The target is shikimate kinase from Lactobacillales.

Target sequence: MKENIVLIGMPGSGKSTLARMLSNKLRMPMIDLDTEIETYTQKEISQLFEIGESHFRDIETEVAKKFALKKNLIISTGGGIILREENMRALQKNGIVIFLNRHIEKISDDVQIATRPLLKDGVERLQKLYVERIDLYHKYAHITIENNDNLIMALNEIIEALNAYVQKGTANEI

Starting nanobody, numbered sequentially along the chain: DVQLQASGGGSVQAGGSLRLSCVASQNISNLQDMGWYRQVPGSQRERVALISGDYTNYAGSVEGRFTISRDNAKNSIYLQMNNLKPEDSAVYYCRAYKRRIYWGQGTQVTVSS

Here is the predicted structure of the unmutated complex.
């Protein structure tokens, strides 16, 4: 069985909240890669972006590879994790990648733009990010879950999808 | 499961117009992402147009010439293709997303000089 659960999705798609809910339900530890990057660098994400986006992405790849080798973790990722194939190949090796899909209009209603460096221009920036990223989220996800209504429904759908995924993996054991 | 049935392809001279239709087997208000993709033999499918809710986007090569639209009452999306060029010749596929990606059967568009 793959032992990690990796959440990907747009900023504001509910990754951190559902990661915490999953952690409680499954009794698995969780980490947030952006928090781990801040610990590793002793800098805030916004400060790293001021140095340069490629600088941040290099660090993001380094931290992602480190945590991808662990087992029995729920890993909440930054919205741009999918921009580098090597991040996703590393995370997929020991982890089931779940795309949390949420409509842009729902995200824009809930997002506090001031806390997200890539969202300074509001809804127009979200629309641009969506276009740039949606096919990549679909490409790398093993499971996609809709988070447009009720968080409890989304949590239950994640658990059902994980159980189904494990049963398929057991049938195909190596 | 979502079934998609695409139609409206054909042959047209450069500068002409075609309208593609894609009918879904389920209520399209429940579909998250719908779009049109095209493929020339030997190449990967490329996205031409995307619609999600009220949000639309186009590939740069077709912007201003193609329009994607949705009719929830008819469970359909459309691609209006104007000012067609020979390089628009391809098999066009509609795509929908609901828990996984579904593809329609392709419809051939051929634009002659």
């Amino acid at each position: 069985m793959k032992e990690n659960i990796v959440l990907i999705g747009m900023p504001g798609s509910g990754k951190s909240t559902l990661a915490r809910m999953l952690s409680n339900k499954l009794r698995m530890p969780m980490i947030d890669l952006d928090t781990e990057i801040e610990t590793y660098t002793q800098k805030e994400i916004s400060q790293l972006f001021e140095i340069g986006e490629s600088h941040f992405r290099d660090i993001e790849t380094e931290v992602a590879k480190k945590f991808a080798l662990k087992k029995n973790l729920i890993i909440s990722t930054g919205g741009g994790i999918i921009l580098r194939e090597e991040n996703m190949r590393a995370l997929q090796k020991n982890g089931i990648v779940i795309f949390l899909n949420r409509h842009i209009e729902k995200i824009s209603d809930d997002v506090q733009i001031a806390t997200r460096p890539l969202l300074k221009d509001g809804v127009e920036r979200l629309q641009k990010l969506y276009v740039e990223r949606i096919d990549l989220y679909h490409k790398y996800a093993h499971i996609t879950i809709e988070n447009n209504d009720n968080l409890i429904m989304a949590l239950n759908e994640i658990i059902e999808a994980l159980n189904a995924y494990v049963q398929k993996g057991t049938a195909n054991e190596i | 499961d979502v079934q998609l049935q695409a139609s409206g392809g054909g042959s047209v001279q450069a500068g002409g117009s075609l309208r593609l239709s894609c009918v879904a087997s389920q209520n399209i208000s429940n579909l998250q992402d719908m779009g049109w993709y095209r493929q020339v033999p030997g190449s990967q499918r490329e996205r031409v147009a995307l619609i999600s809710g009220d949000y639309t986007n186009y590939a740069g090569s077709v912007e201003g010439r193609f329009t994607i639209s949705r009719d929830n009452a008819k469970n359909s999306i459309y691609l209006q293709m104007n000012n067609l060029k020979p390089e628009d010749s391809a098999v066009y596929y509609c795509r929908a997303y609901k828990r996984r990606i579904y593809w329609g059967q392709g419809t051939q568009v051929t634009v002659s000089s």

Every structure and binding effect described here is predicted by computation, not measured.

What happens when the nanobody takes L50T in CDR2 and R95Y in CDR3?

Prediction: The pair is computed to be unfavorable, and the starting design remains the current lead. L50 rests against target Y130, while R95 forms a salt bridge with target D135. The variant has no reliable pose. Threonine offers less nonpolar surface and tyrosine lacks arginine's charge, so either swap could be responsible.

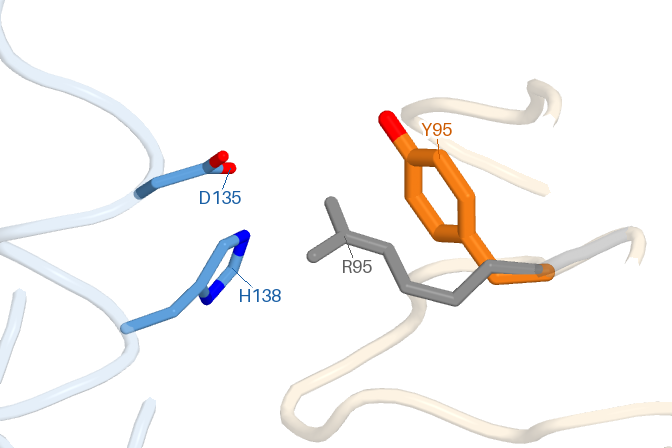
R95Y near target D135 and H138, with the variant laid onto the earlier pose, the old side chain gray, the new one orange and target residues blue. Throughout, dashed lines are the polar contacts of just the one model drawn; the text follows the consensus of the predictions, so the two can differ.

How does Q32D in CDR1 fare?

Prediction: It is predicted to bind more tightly and becomes the current lead. Q32 hydrogen-bonds to target H103, E146 and N148; the shorter aspartate bonds to target N101 and H103. Nearby contacts shift too: binder L50 trades target Y130 for V131, and binder D33 loses its bond to target H138. The new arrangement apparently outweighs placing a negative charge near target E146.

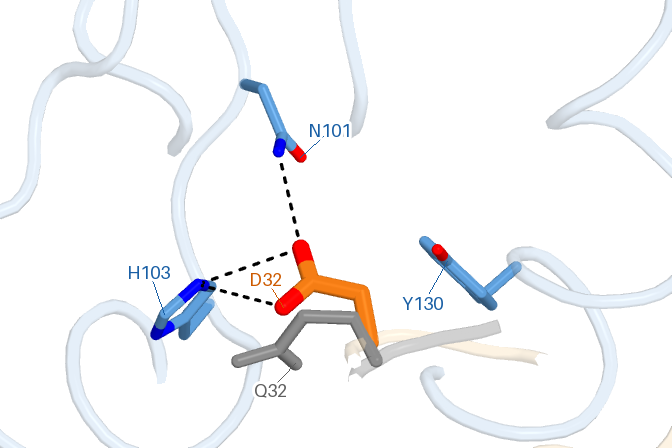
Q32D with target N101, H103 and Y130, the old binder laid onto the new pose.

What about D33Y in CDR1 with Y58S in CDR2?

Prediction: Together they are computed to be favorable, and both carry forward. D33 touches and hydrogen-bonds to target Y130. Tyrosine gives up that bond but lays its ring against target Y130 and I134 and bonds to H138. Position 58 makes no lasting contact either way, so Y33 is the likelier cause, though the swaps are not separated.

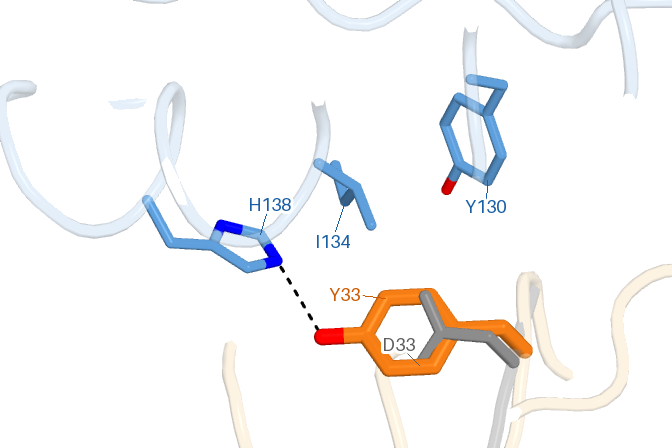
D33Y with target Y130, I134 and H138.

Where do S52L in CDR2 and Y97L in CDR3 take the design?

Prediction: This variant is predicted to bind much more weakly and is dropped. In the current lead, S52 lies against target Y130, while Y97 leans on target H138 and hydrogen-bonds to E146. With the leucines, no dependable pose emerges. Leucine cannot make Y97's bond, but the effect at 52 is unknown.

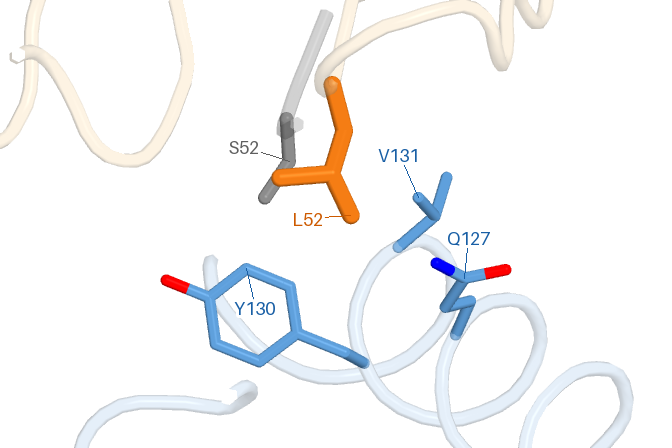
S52L with target Q127, Y130 and V131.

What does Y33F, the removal of one hydroxyl group, do?

Prediction: The swap is computed to be strongly unfavorable, so Y33 stays. Phenylalanine keeps a ring that could meet target Y130 and I134, but it cannot hydrogen-bond to target H138, and the pose becomes uncertain. That suggests a ring here needs its polar tip.

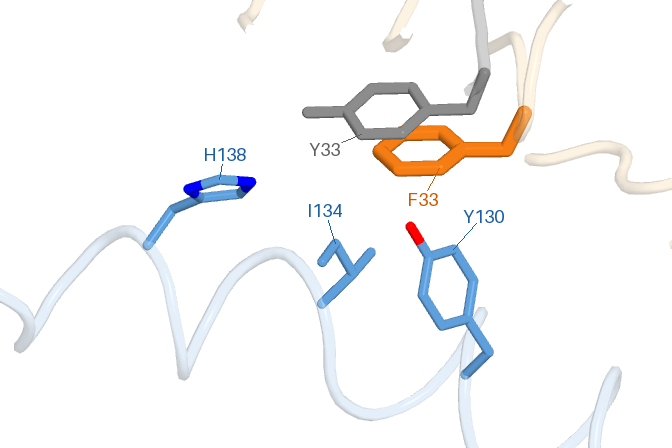
Y33F with target Y130, I134 and H138.

How do L50F in CDR2 and R99A in CDR3 compare with the current lead?

Prediction: Much weaker binding is predicted, and neither is kept. F50 adds target Y130 to leucine's contact with V131, but A99 hardly reaches target E146, which arginine lies against. Binder D32 also loses its bond to target N101, and binder Y55 its contact with target K128. Removing a positive charge beside an acidic patch may hurt, as may the bulkier ring.

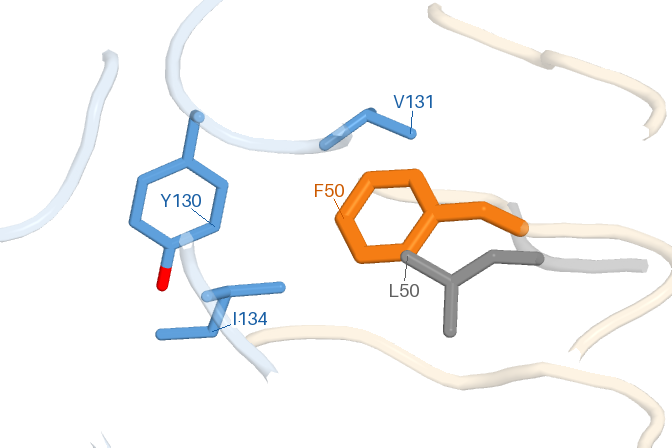
L50F with target Y130, V131 and I134.

Suppose the round brings Y55V in CDR2 and Y97D in CDR3?

Prediction: The combination is computed to be highly unfavorable and is set aside. Y55 spreads across target Q127, K128 and V131, while Y97 links target H138 and E146. The variant cannot be placed with confidence. Valine probably covers less of the helix, and aspartate could repel target E146.

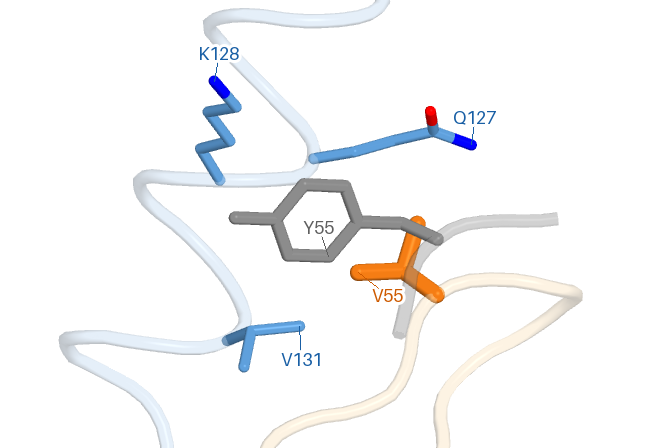
Y55V with target Q127, K128 and V131.

What follows from S52A and N57M, both in CDR2?

Prediction: The design is predicted to bind more tightly and takes over as the current lead. Alanine keeps serine's contact with target Y130, and methionine extends asparagine's contact with target V131 to include E132. Less polar side chains may suit this partly hydrophobic surface, but neither swap can claim the gain alone.

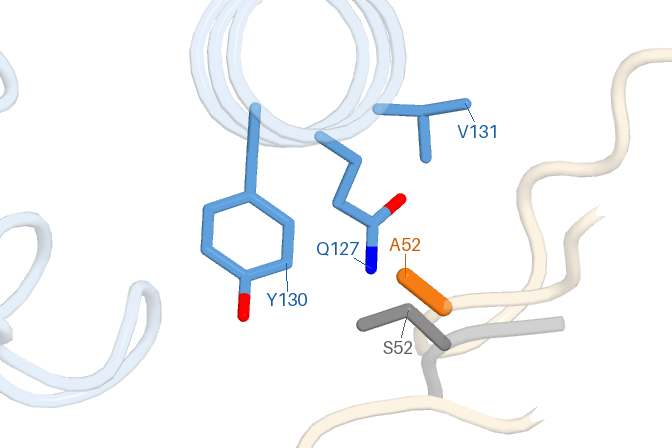
S52A with target Q127, Y130 and V131.

What is the effect of G53L in CDR2 with I101F in CDR3?

Prediction: They are computed to be very unfavorable, and the current lead stands. Glycine only grazes target Q127, whereas leucine meets target I104, E105 and Q127. F101 sits on target H138, as isoleucine does. However, binder D32 loses its bond to target N101, and binder R99 its salt bridge to target E157. The added bulk may disturb these polar links.

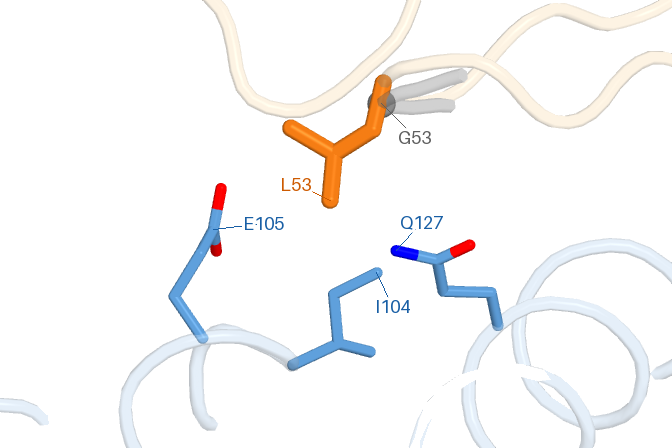
G53L with target I104, E105 and Q127.

What does M57D do on its own?

Prediction: Binding is predicted to be about the same, and methionine is retained. Aspartate still touches target V131 but loses E132. That extra contact therefore seems to matter little, and position 57 appears tolerant even of a charge.

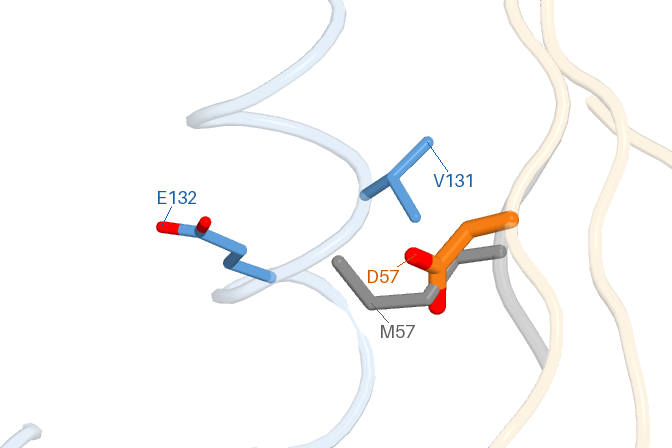
M57D with target V131 and E132.

And if CDR2 takes A52Y and D54S?

Prediction: The pair is computed to be roughly neutral and is not adopted. Alanine touches only target Y130; tyrosine adds I104, Q127 and V131 and hydrogen-bonds to the I104 backbone. Position 54 just brushes target Q127 either way. Losses may offset the gains: binder D32, Y33 and M57 lose their links to target N101, Y130 and E132, respectively.

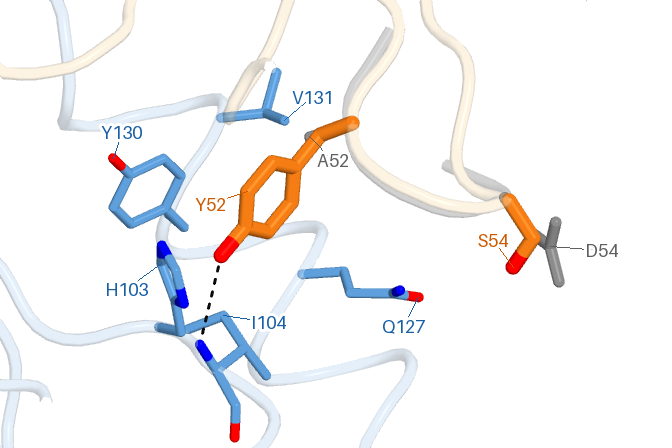
A52Y and D54S with target H103, I104, Q127, Y130 and V131.

How does the nanobody respond to Y33S with Y97K?

Prediction: It is predicted to bind far more weakly, so both tyrosines remain. In the current lead both touch target H138; without them, no trustworthy pose is found. Serine probably cannot span target Y130, I134 and H138. Lysine might pair with target E146, but lacks a flat ring.

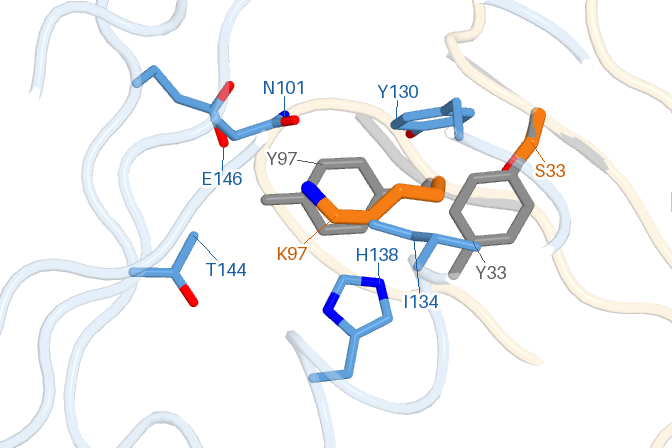
Y97K and Y33S with target N101, Y130, I134, H138, T144 and E146, the variant laid onto the earlier pose.

What comes of Y97N alone?

Prediction: This swap is computed to be strongly unfavorable and is discarded. No convincing pose remains. Asparagine can hydrogen-bond, but is probably too small to cover target H138 while reaching E146. Changing Y97 is thus enough by itself to unsettle the modelled complex.

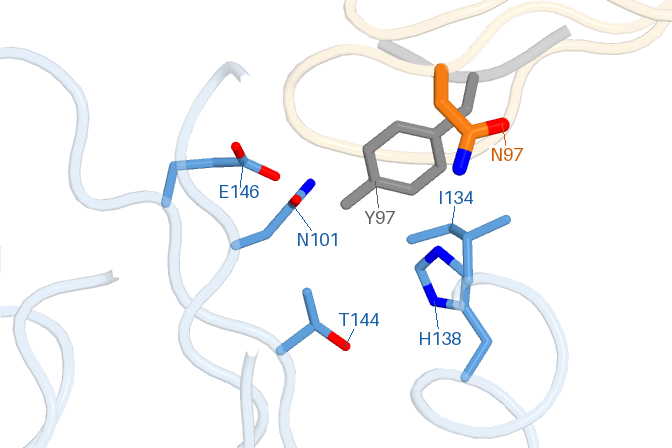
Y97N with target N101, I134, H138, T144 and E146.

Where does Y33T with Y97H leave things?

Prediction: Far weaker binding is predicted, leaving the current lead in place. The pose is again unresolved. Threonine lacks Y33's broad face for target Y130 and I134, while histidine is aromatic but may fall short of target E146. Their separate effects cannot be told apart.

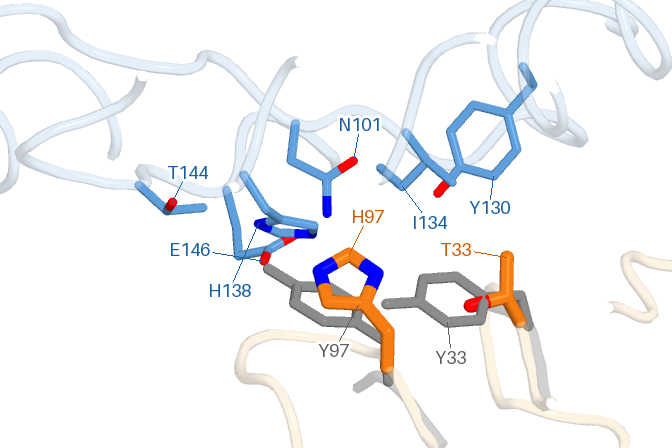
Y97H and Y33T with target N101, Y130, I134, H138, T144 and E146.

What happens with R95E and I101R in CDR3?

Prediction: The pair is computed to be highly unfavorable and goes no further. R95 pairs with target D135 and I101 rests on target H138, but the variant has no reliable placement. Glutamate would face a like charge, and arginine replaces a compact nonpolar contact. Both rounds that remove R95 lose the pose, though each includes another swap.

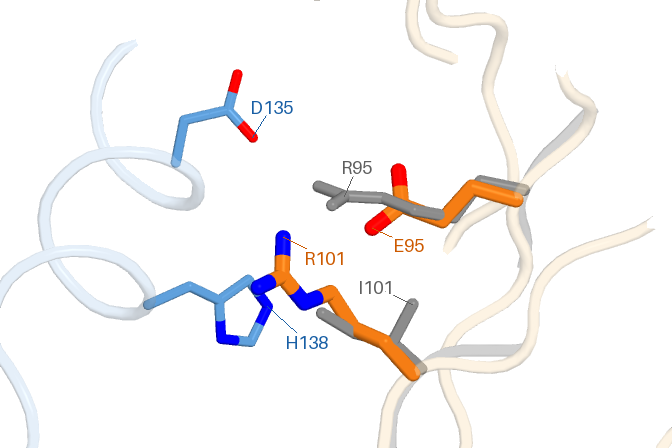
I101R and R95E with target D135 and H138.

What about L50I in CDR2?

Prediction: It is predicted to bind more tightly and becomes the current lead. Leucine and isoleucine both touch target V131, so the contacts do not explain the gain. Isoleucine's branching may simply fit better.

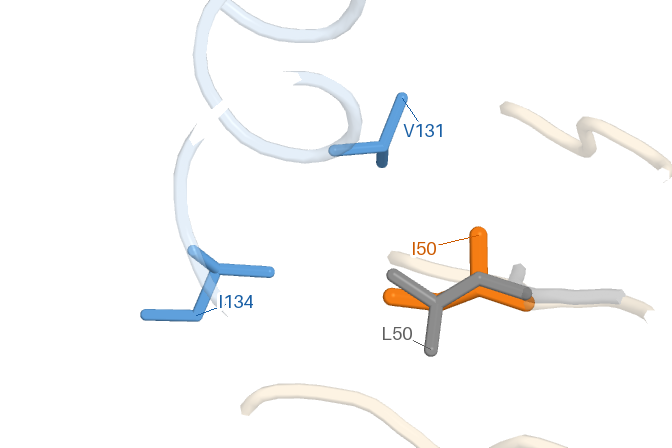
L50I with target V131 and I134.

That design is the best overall. It carries Q32D, D33Y, L50I, S52A, N57M and Y58S, has a confidently modelled interface, and is predicted to bind much more tightly than the start.

Final sequence: DVQLQASGGGSVQAGGSLRLSCVASQNISNLDYMGWYRQVPGSQRERVAIIAGDYTMSAGSVEGRFTISRDNAKNSIYLQMNNLKPEDSAVYYCRAYKRRIYWGQGTQVTVSS

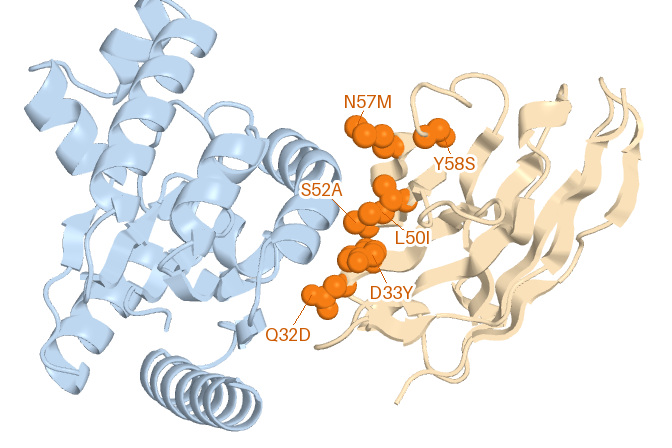
The final complex, with the target pale blue, the binder pale orange and side chains that differ from the start as orange spheres.

So what does this target want? The predictions most clearly favor tyrosines at binder positions 33 and 97, each combining ring contact with a hydrogen bond, to target H138 and E146 respectively. They prefer aspartate to glutamine at 32, beside target N101 and H103, and isoleucine to leucine at 50, against target V131.

With less direct support, they favor keeping Y55 on the target helix, I101 against target H138, and the partners of the target's acids: binder Y37, R47 and R95 for D135, and R99 for E157. Positions 52 and 57 appear more forgiving.

They argue against shrinking either key tyrosine, removing Y33's hydroxyl, or giving up the arginines in CDR3. Added bulk also calls for caution, since here its new contacts come with lost polar links and no predicted gain at 50, 52 or 53.